# Designing an antibody Fv against a Streptomyces Fic family toxin

Target, the toxin component of a Fic family toxin-antitoxin system: MTHHLDLSQLLWTAEQVPGDPQADDLGVLIAGSARTQARACNHEVYGSVPLKAAALMQTLALLAPLERSNKAFAFASARAFMKANGLRLQPPPDELRKVLASIAPGAAGVRALSEHLHRWAQR

Starting antibody Fv: VH: QVQLVQSGAEVKKPGASVKVSCKGSGYDSDFYSIHWVRQAPGQRLEWIGEIDNLGEYDKYNQKFKGRVTLTVDISASTAYMELSSLRSEDTAVYYCARRDGSGRLDIWGQGTLVTVSS VL: DVVMTQSPLSLPVTPGEPASISCRSSQSFSSSRRLKRLNWYLQKPGQSPQLLIYGASNRASGVPDRFSGSGSGTDFTLKISRVEAEDVGVYYCMQGAHYPPTFGQGTKVEIK

Co-folded model of the target and the binder:
Amino acid sequence: MTHHLDLSQLLWTAEQVPGDPQADDLGVLIAGSARTQARACNHEVYGSVPLKAAALMQTLALLAPLERSNKAFAFASARAFMKANGLRLQPPPDELRKVLASIAPGAAGVRALSEHLHRWAQR
Amino acid sequence: QVQLVQSGAEVKKPGASVKVSCKGSGYDSDFYSIHWVRQAPGQRLEWIGEIDNLGEYDKYNQKFKGRVTLTVDISASTAYMELSSLRSEDTAVYYCARRDGSGRLDIWGQGTLVTVSS
Amino acid sequence: DVVMTQSPLSLPVTPGEPASISCRSSQSFSSSRRLKRLNWYLQKPGQSPQLLIYGASNRASGVPDRFSGSGSGTDFTLKISRVEAEDVGVYYCMQGAHYPPTFGQGTKVEIK
């Protein structure tokens, strides 16, 4: 059973990122959480924990629901999602920075992000 | 446990620059920010600025108007504060402090005395 | 900048007696999120600051229960129910809710 993050857990995560940002758009937080639960034609759209976490991360990084530090928040939220599902993310810091910088409209999609999260994950 | 170890005391002349290092030790790759705070003799603590460990965000106290530069060396887990155009009133103990998981400055370095004298 | 004003600035105490330090801010901390950024620190002689109270009223890990914090809006209080010799030092309130973060002047607590 996949554990999903709710709004209060995402707000708690936002308190952990640099710059003490306030949330500008709670709707994006709710949408990011809902994206991880997406179903179509009676199937989960994102079929693995890393893929769900990548979908959350991409939504938050691109739609930027906080005043600032949205890419750090996006990764922190993906880390929290993975941890709730028994996986710890341990990326090399320089690789993490490069991956976060690569998140942009029209860039590599959720699957490419999930490959990074999968590679960084440990039980 | 996470610890912050700062570089040693410095004596400088007016107009010079100083660069204080703050090396984190302990095991993790968490997001955090390093905050810099100074305390001149007999004065209150004064926030200088902050920088995150991945370089996405920095913020400076406007009082220091381009005299301060914060940098981070991610692979060395070391943050730096450089203060230029030193004046005698910059004589202070400079602290680095790491924001903990609850969003508070709970982990502090030991402080670095910077003395600016003619 | 938000000004944090402490009273008293000097507080000589007899061991075993209570102590109280007030902190008033120039701007209100009306939301629960902003209150999470109202902290108290103790700086013992020759040491770096250490956190005592965060979020106006929560004791940090390892802080004895004789320390308590309270307040809201613009008025905040740190209380020590029974002062001990190890409690000497300078106490600072600090706000991190408004940029830039600012500290009070400090209250020097010392044994009579």

Binder residues carry H: for the heavy chain or L: for the light chain, and target residues have no prefix. Numbering is sequential along each chain.

The site combines helices and loops. Its W12 to Q22 stretch includes the acidic E15 and D20, while R68 to R79 and L89 to L100 mix hydrophobic and charged side chains. All structures and binding effects here are model predictions, and experiments might show something different.

Each candidate is compared with the working design, the best so far. Initially that is the starting Fv, which the model cannot place confidently on the target.

## H:Y27R and H:S29N

Both CDR-H1 residues have unknown starting contacts. What happens with arginine and asparagine in their places?

Result: Computed binding stays about level, and neither change is kept. H:R27 finds no consistent partner, and H:N29 only grazes R79, L89, Q90, P91 and P93.

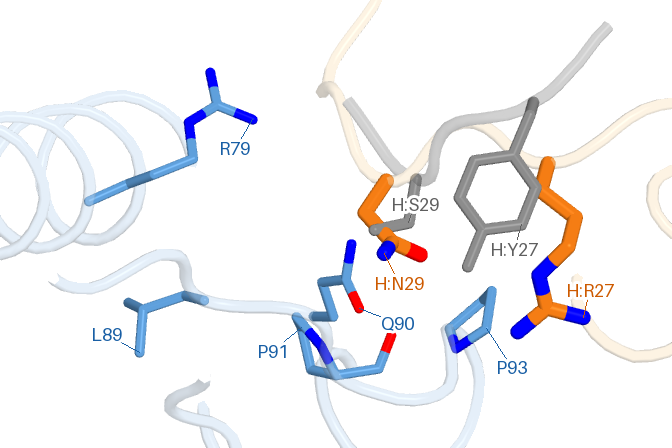
H:S29N and H:Y27R near R79, L89, Q90, P91 and P93, with old side chains gray, new ones orange and target residues blue. Dashes in these pictures mark polar contacts in a single prediction; the text counts only contacts that most of the models share.

## H:D106G and L:G96S

Again the starting contacts are unknown. What follows if CDR-H3 loses an acid and CDR-L3 gains a hydroxyl?

Result: The pair is predicted to be helpful and enters the working design. Neither new residue consistently touches the target, so contacts do not explain the gain, and neither change can be credited alone.

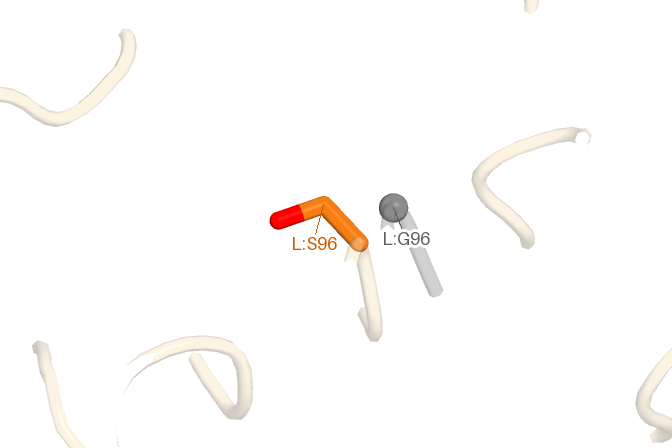
L:G96S, with no target residue close enough to be drawn.

## H:Y57E

In CDR-H2, H:Y57 rests against P18, G19 and R68. How does glutamate fare there?

Result: The candidate is far less likely to bind, by the model, and has no reliable placement. Any attraction to R68 apparently cannot replace the broad surface of the ring.

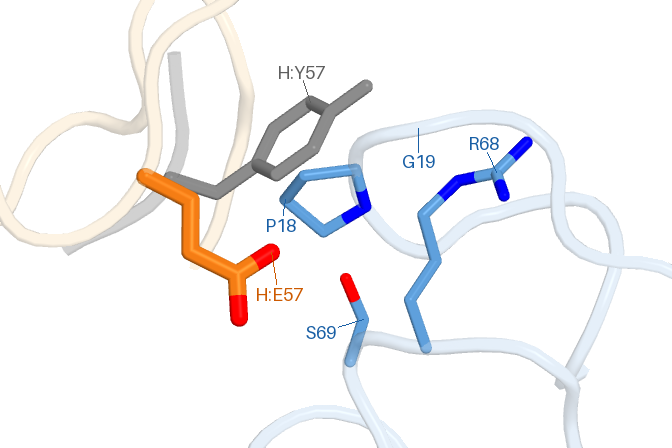
H:Y57E laid onto the earlier design's pose, near P18, G19, R68 and S69.

## H:Y57N and L:R33H

H:Y57 covers P18, G19 and R68. In CDR-L1, L:R33 forms a salt bridge with D20, hydrogen-bonds to its backbone and lies against Q22. What do asparagine and histidine do in their places?

Result: Computed binding drops sharply, and the pose becomes uncertain. Asparagine lacks the ring, and histidine is shorter than arginine and mostly neutral, so either change could contribute.

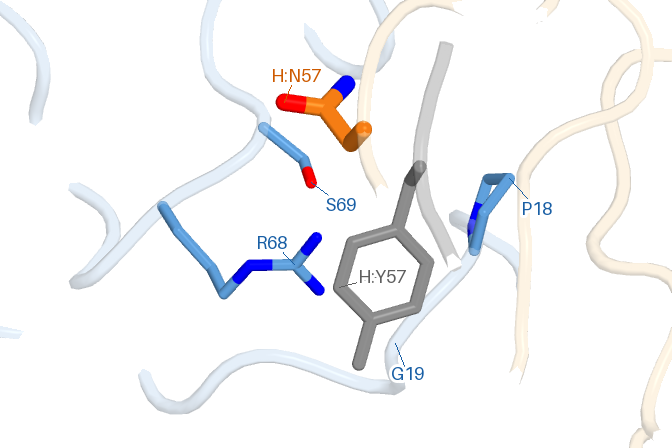
H:Y57N with P18, G19, R68 and S69.

## L:R33L

What if L:R33 alone, the partner of D20 and Q22, becomes leucine?

Result: The change is expected to hurt, and the model finds no dependable pose. Leucine offers neither a charge nor a side-chain hydrogen bond, which probably costs the hold on D20.

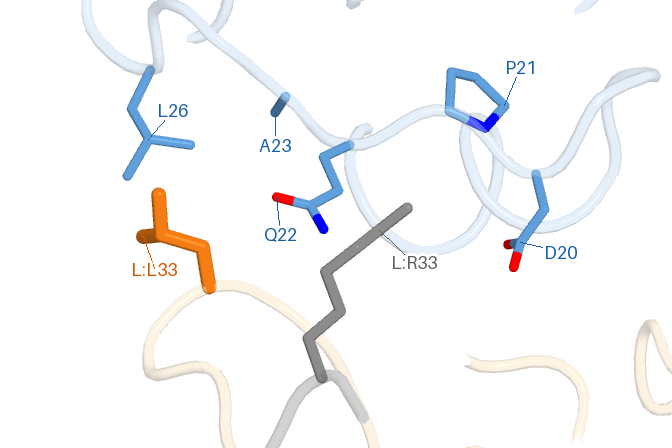
L:R33L laid onto the earlier design's pose, near D20, P21, Q22, A23 and L26.

## H:Y57S and H:R104S

H:Y57 meets P18, G19 and R68, whereas H:R104 in CDR-H3 has no persistent contact in this working design. How does serine at both positions compare?

Result: The pair is predicted to be very harmful, leaving the placement unresolved. Losing the tyrosine ring may be enough to explain this, although the arginine's share cannot be separated.

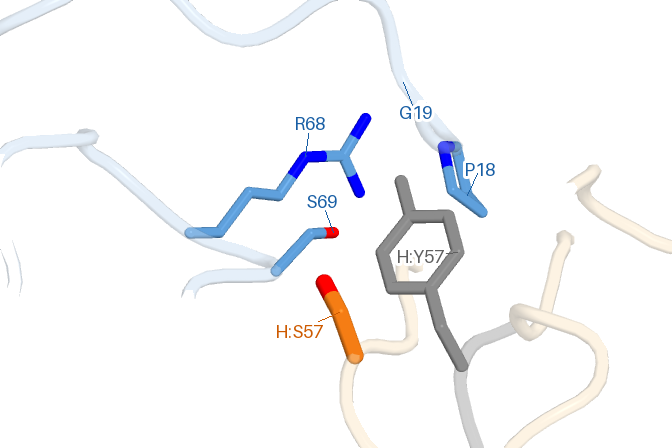
H:Y57S with P18, G19, R68 and S69.

## H:R99Y

H:R99 in CDR-H3 hydrogen-bonds to the backbone of Q16. What is the effect of tyrosine here?

Result: Computed binding goes down, and no clear pose emerges. A rigid ring may be unable to reach the backbone as the long, flexible arginine does.

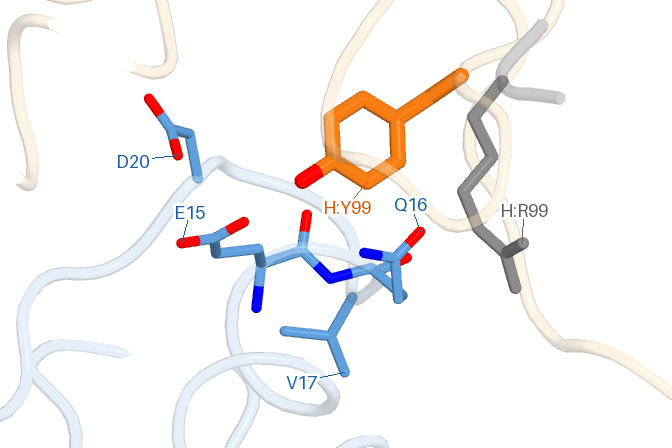
H:R99Y laid onto the earlier design's pose, near E15, Q16, V17 and D20.

## L:K36R

L:K36 in CDR-L1 forms a salt bridge with E15. Does it matter which basic residue supplies the charge?

Result: Arginine is expected to help greatly and is carried forward. L:R36 keeps the bridge, L:R37 gains its own to E15, and H:S29 gains a hydrogen bond to the L89 backbone. Arginine's longer reach and broad guanidinium group may seat the Fv in a way that benefits both chains.

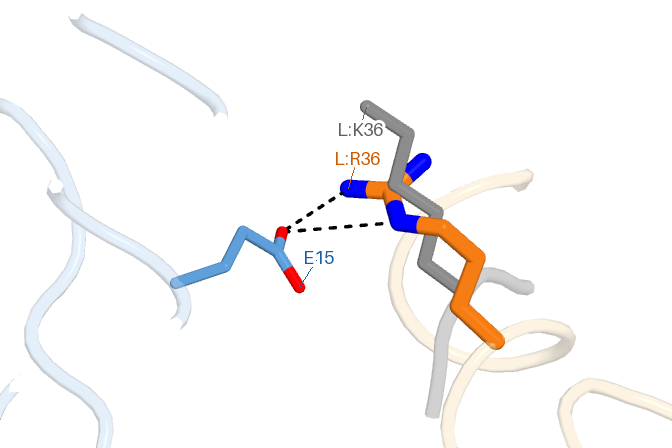
L:K36R beside E15.

## H:G55F

H:G55 in CDR-H2 makes no lasting contact with the target. What happens when it becomes a bulky phenylalanine?

Result: By the model, this candidate is less likely to bind. The ring reaches A72, F75 and L100, and H:L54 gains a backbone hydrogen bond to R97. However, H:S29 loses its bond to L89 and its contact with P91, and H:Y57 leaves R68. Making room for the ring seems to shift the binder at a net cost.

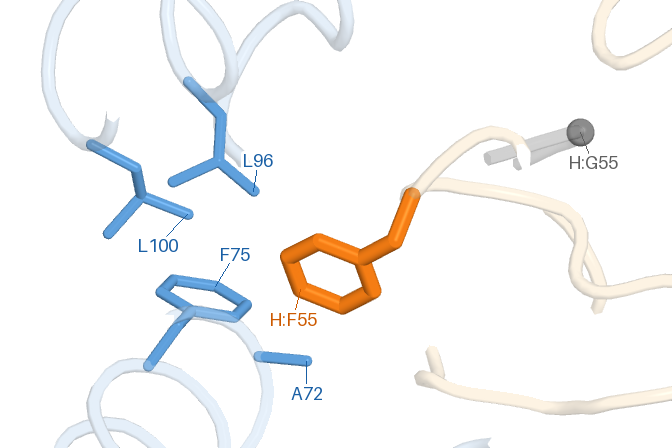
H:G55F near A72, F75, L96 and L100, with the old binder laid onto the new pose.

## H:Y57T and L:R33V

H:Y57 still lies on P18, G19 and R68, and L:R33 still engages D20 and Q22. How do the short, branched threonine and valine compare?

Result: Together they are expected to hurt badly, and the model cannot settle on a pose. The ring and the charge are both gone, and the earlier single changes suggest that each loss matters.

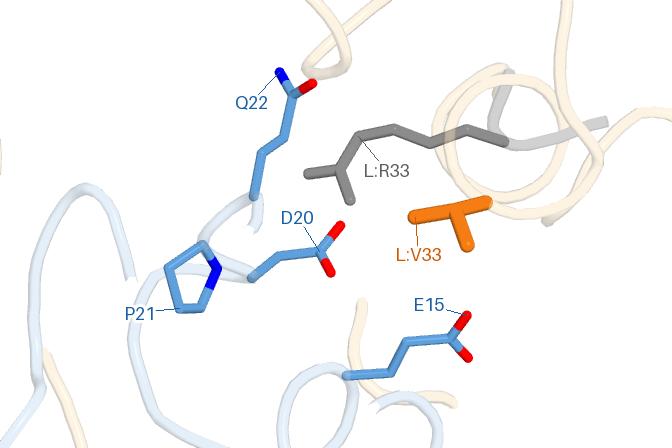
L:R33V with E15, D20, P21 and Q22.

## H:R104H

In the present working design, H:R104 forms a salt bridge with E15. What does histidine do here?

Result: Computed binding falls steeply. H:H104 has no stable partner, and the L:R37 bridge to E15, the H:S29 bond to L89 and the packing of H:D30 against R79 all disappear. Framework residue H:I74 gains contact with R97. Such scattered losses suggest that this arginine helps position the whole Fv.

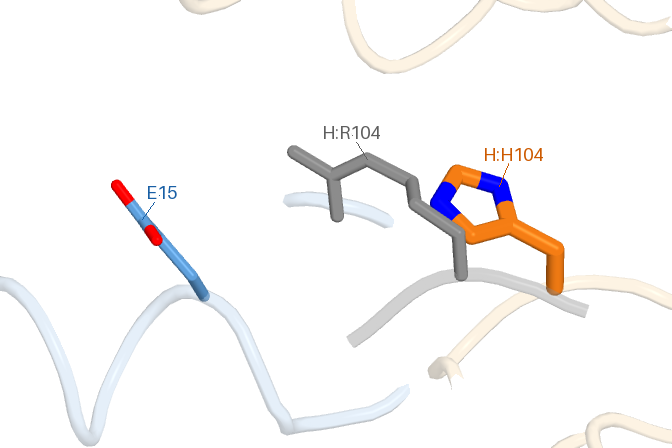
H:R104H beside E15.

## H:S102G

H:S102 in CDR-H3 only brushes W12. What comes of removing its side chain?

Result: The change is predicted to be harmless but offers no clear gain, so serine stays. H:G102 makes a backbone-to-backbone hydrogen bond with E15, H:R99 switches from the Q16 backbone to those of E15 and V17, and H:I74 meets R97. Meanwhile H:Y57 loses P18, and H:R104 loses its bridge to E15. The gains and losses appear to cancel.

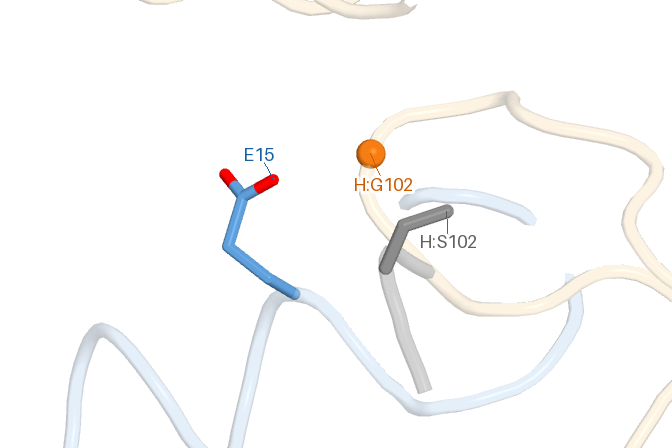
H:S102G beside E15, with the old binder laid onto the new pose.

## H:Y57D

How does aspartate fare where H:Y57 contacts P18, G19 and R68?

Result: It is predicted to be very harmful, with no trustworthy placement. Every smaller polar replacement here, alone or paired, accompanies a large predicted loss, which points to a need for the ring's packing surface.

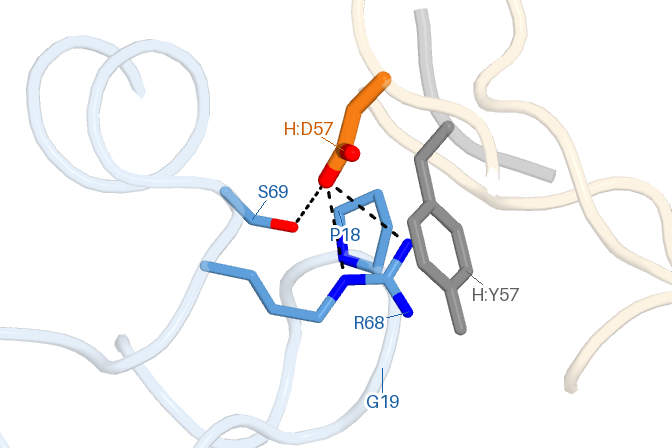
H:Y57D with P18, G19, R68 and S69.

## H:F31I

H:F31 in CDR-H1 sits among P18, A72, F75, L96 and L100. What happens with the smaller, still hydrophobic isoleucine?

Result: Computed binding goes up substantially, and the change joins the working design. H:I31 keeps all those partners except L100. Elsewhere H:I74 gains R97, and H:S29 loses P91. The branched side chain may fit this hydrophobic patch more comfortably than the ring, though contacts alone do not explain the size of the gain.

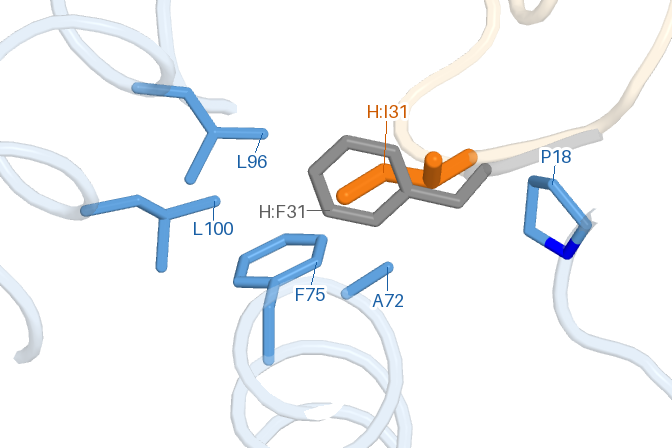
H:F31I among P18, A72, F75, L96 and L100.

## H:Y27N

H:Y27 in CDR-H1 leans on Q90. What follows if it becomes asparagine?

Result: The candidate is about as likely to bind, by the model, and tyrosine is retained. H:N27 makes no regular contact, H:S29 loses its hydrogen bonds to R79 and the L89 backbone, and H:I74 leaves R97. These contacts may therefore contribute little.

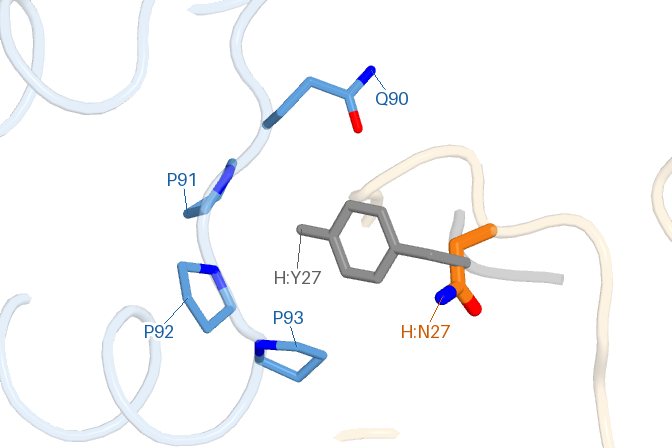
H:Y27N near Q90, P91, P92 and P93.

## What this target wants from a binder

The best design carries H:F31I, H:D106G, L:K36R and L:G96S. It has a confidently modelled interface and is predicted to bind far better than the start.

Its sequence: VH: QVQLVQSGAEVKKPGASVKVSCKGSGYDSDIYSIHWVRQAPGQRLEWIGEIDNLGEYDKYNQKFKGRVTLTVDISASTAYMELSSLRSEDTAVYYCARRDGSGRLGIWGQGTLVTVSS VL: DVVMTQSPLSLPVTPGEPASISCRSSQSFSSSRRLRRLNWYLQKPGQSPQLLIYGASNRASGVPDRFSGSGSGTDFTLKISRVEAEDVGVYYCMQSAHYPPTFGQGTKVEIK

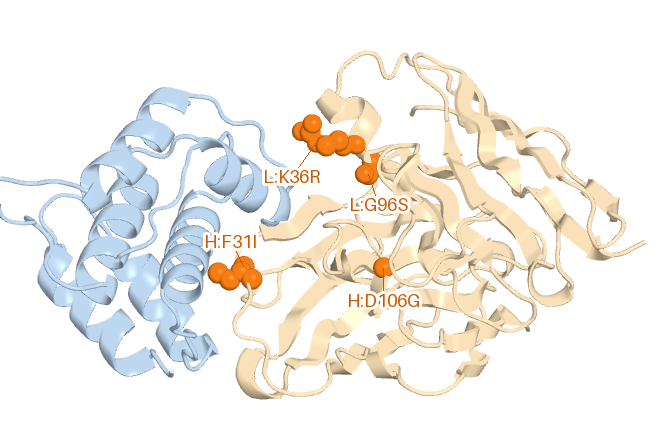
The whole final complex, with the target pale blue, the binder pale orange and side chains that differ from the start as orange spheres.

The predictions favor arginines facing the acidic stretch. H:R104, L:R36 and L:R37 form salt bridges with E15, L:R33 and L:R37 pair with D20, and H:R99 hydrogen-bonds to the Q16 backbone. Charge alone seems insufficient, since arginine is strongly preferred to lysine at L:36.

They also favor well-fitted packing: isoleucine rather than phenylalanine at H:31, against P18, A72, F75 and L96, and tyrosine at H:57, over P18, G19 and R68. Around these, H:D52 meets P18, H:L54 meets P93 and L96, H:I74 lies along P93, D94 and R97, and H:D30 pairs with R79, though no candidate tests these positions. H:G106 and L:S96 are favored as a pair, for reasons the contacts do not reveal.

H:27 and H:102 appear tolerant of the changes tried. The predictions argue against small polar residues at H:57, a bulky ring at H:55, and giving up arginine at L:33, H:99 or H:104. A new contact is best judged by what it does to the rest of the modelled interface.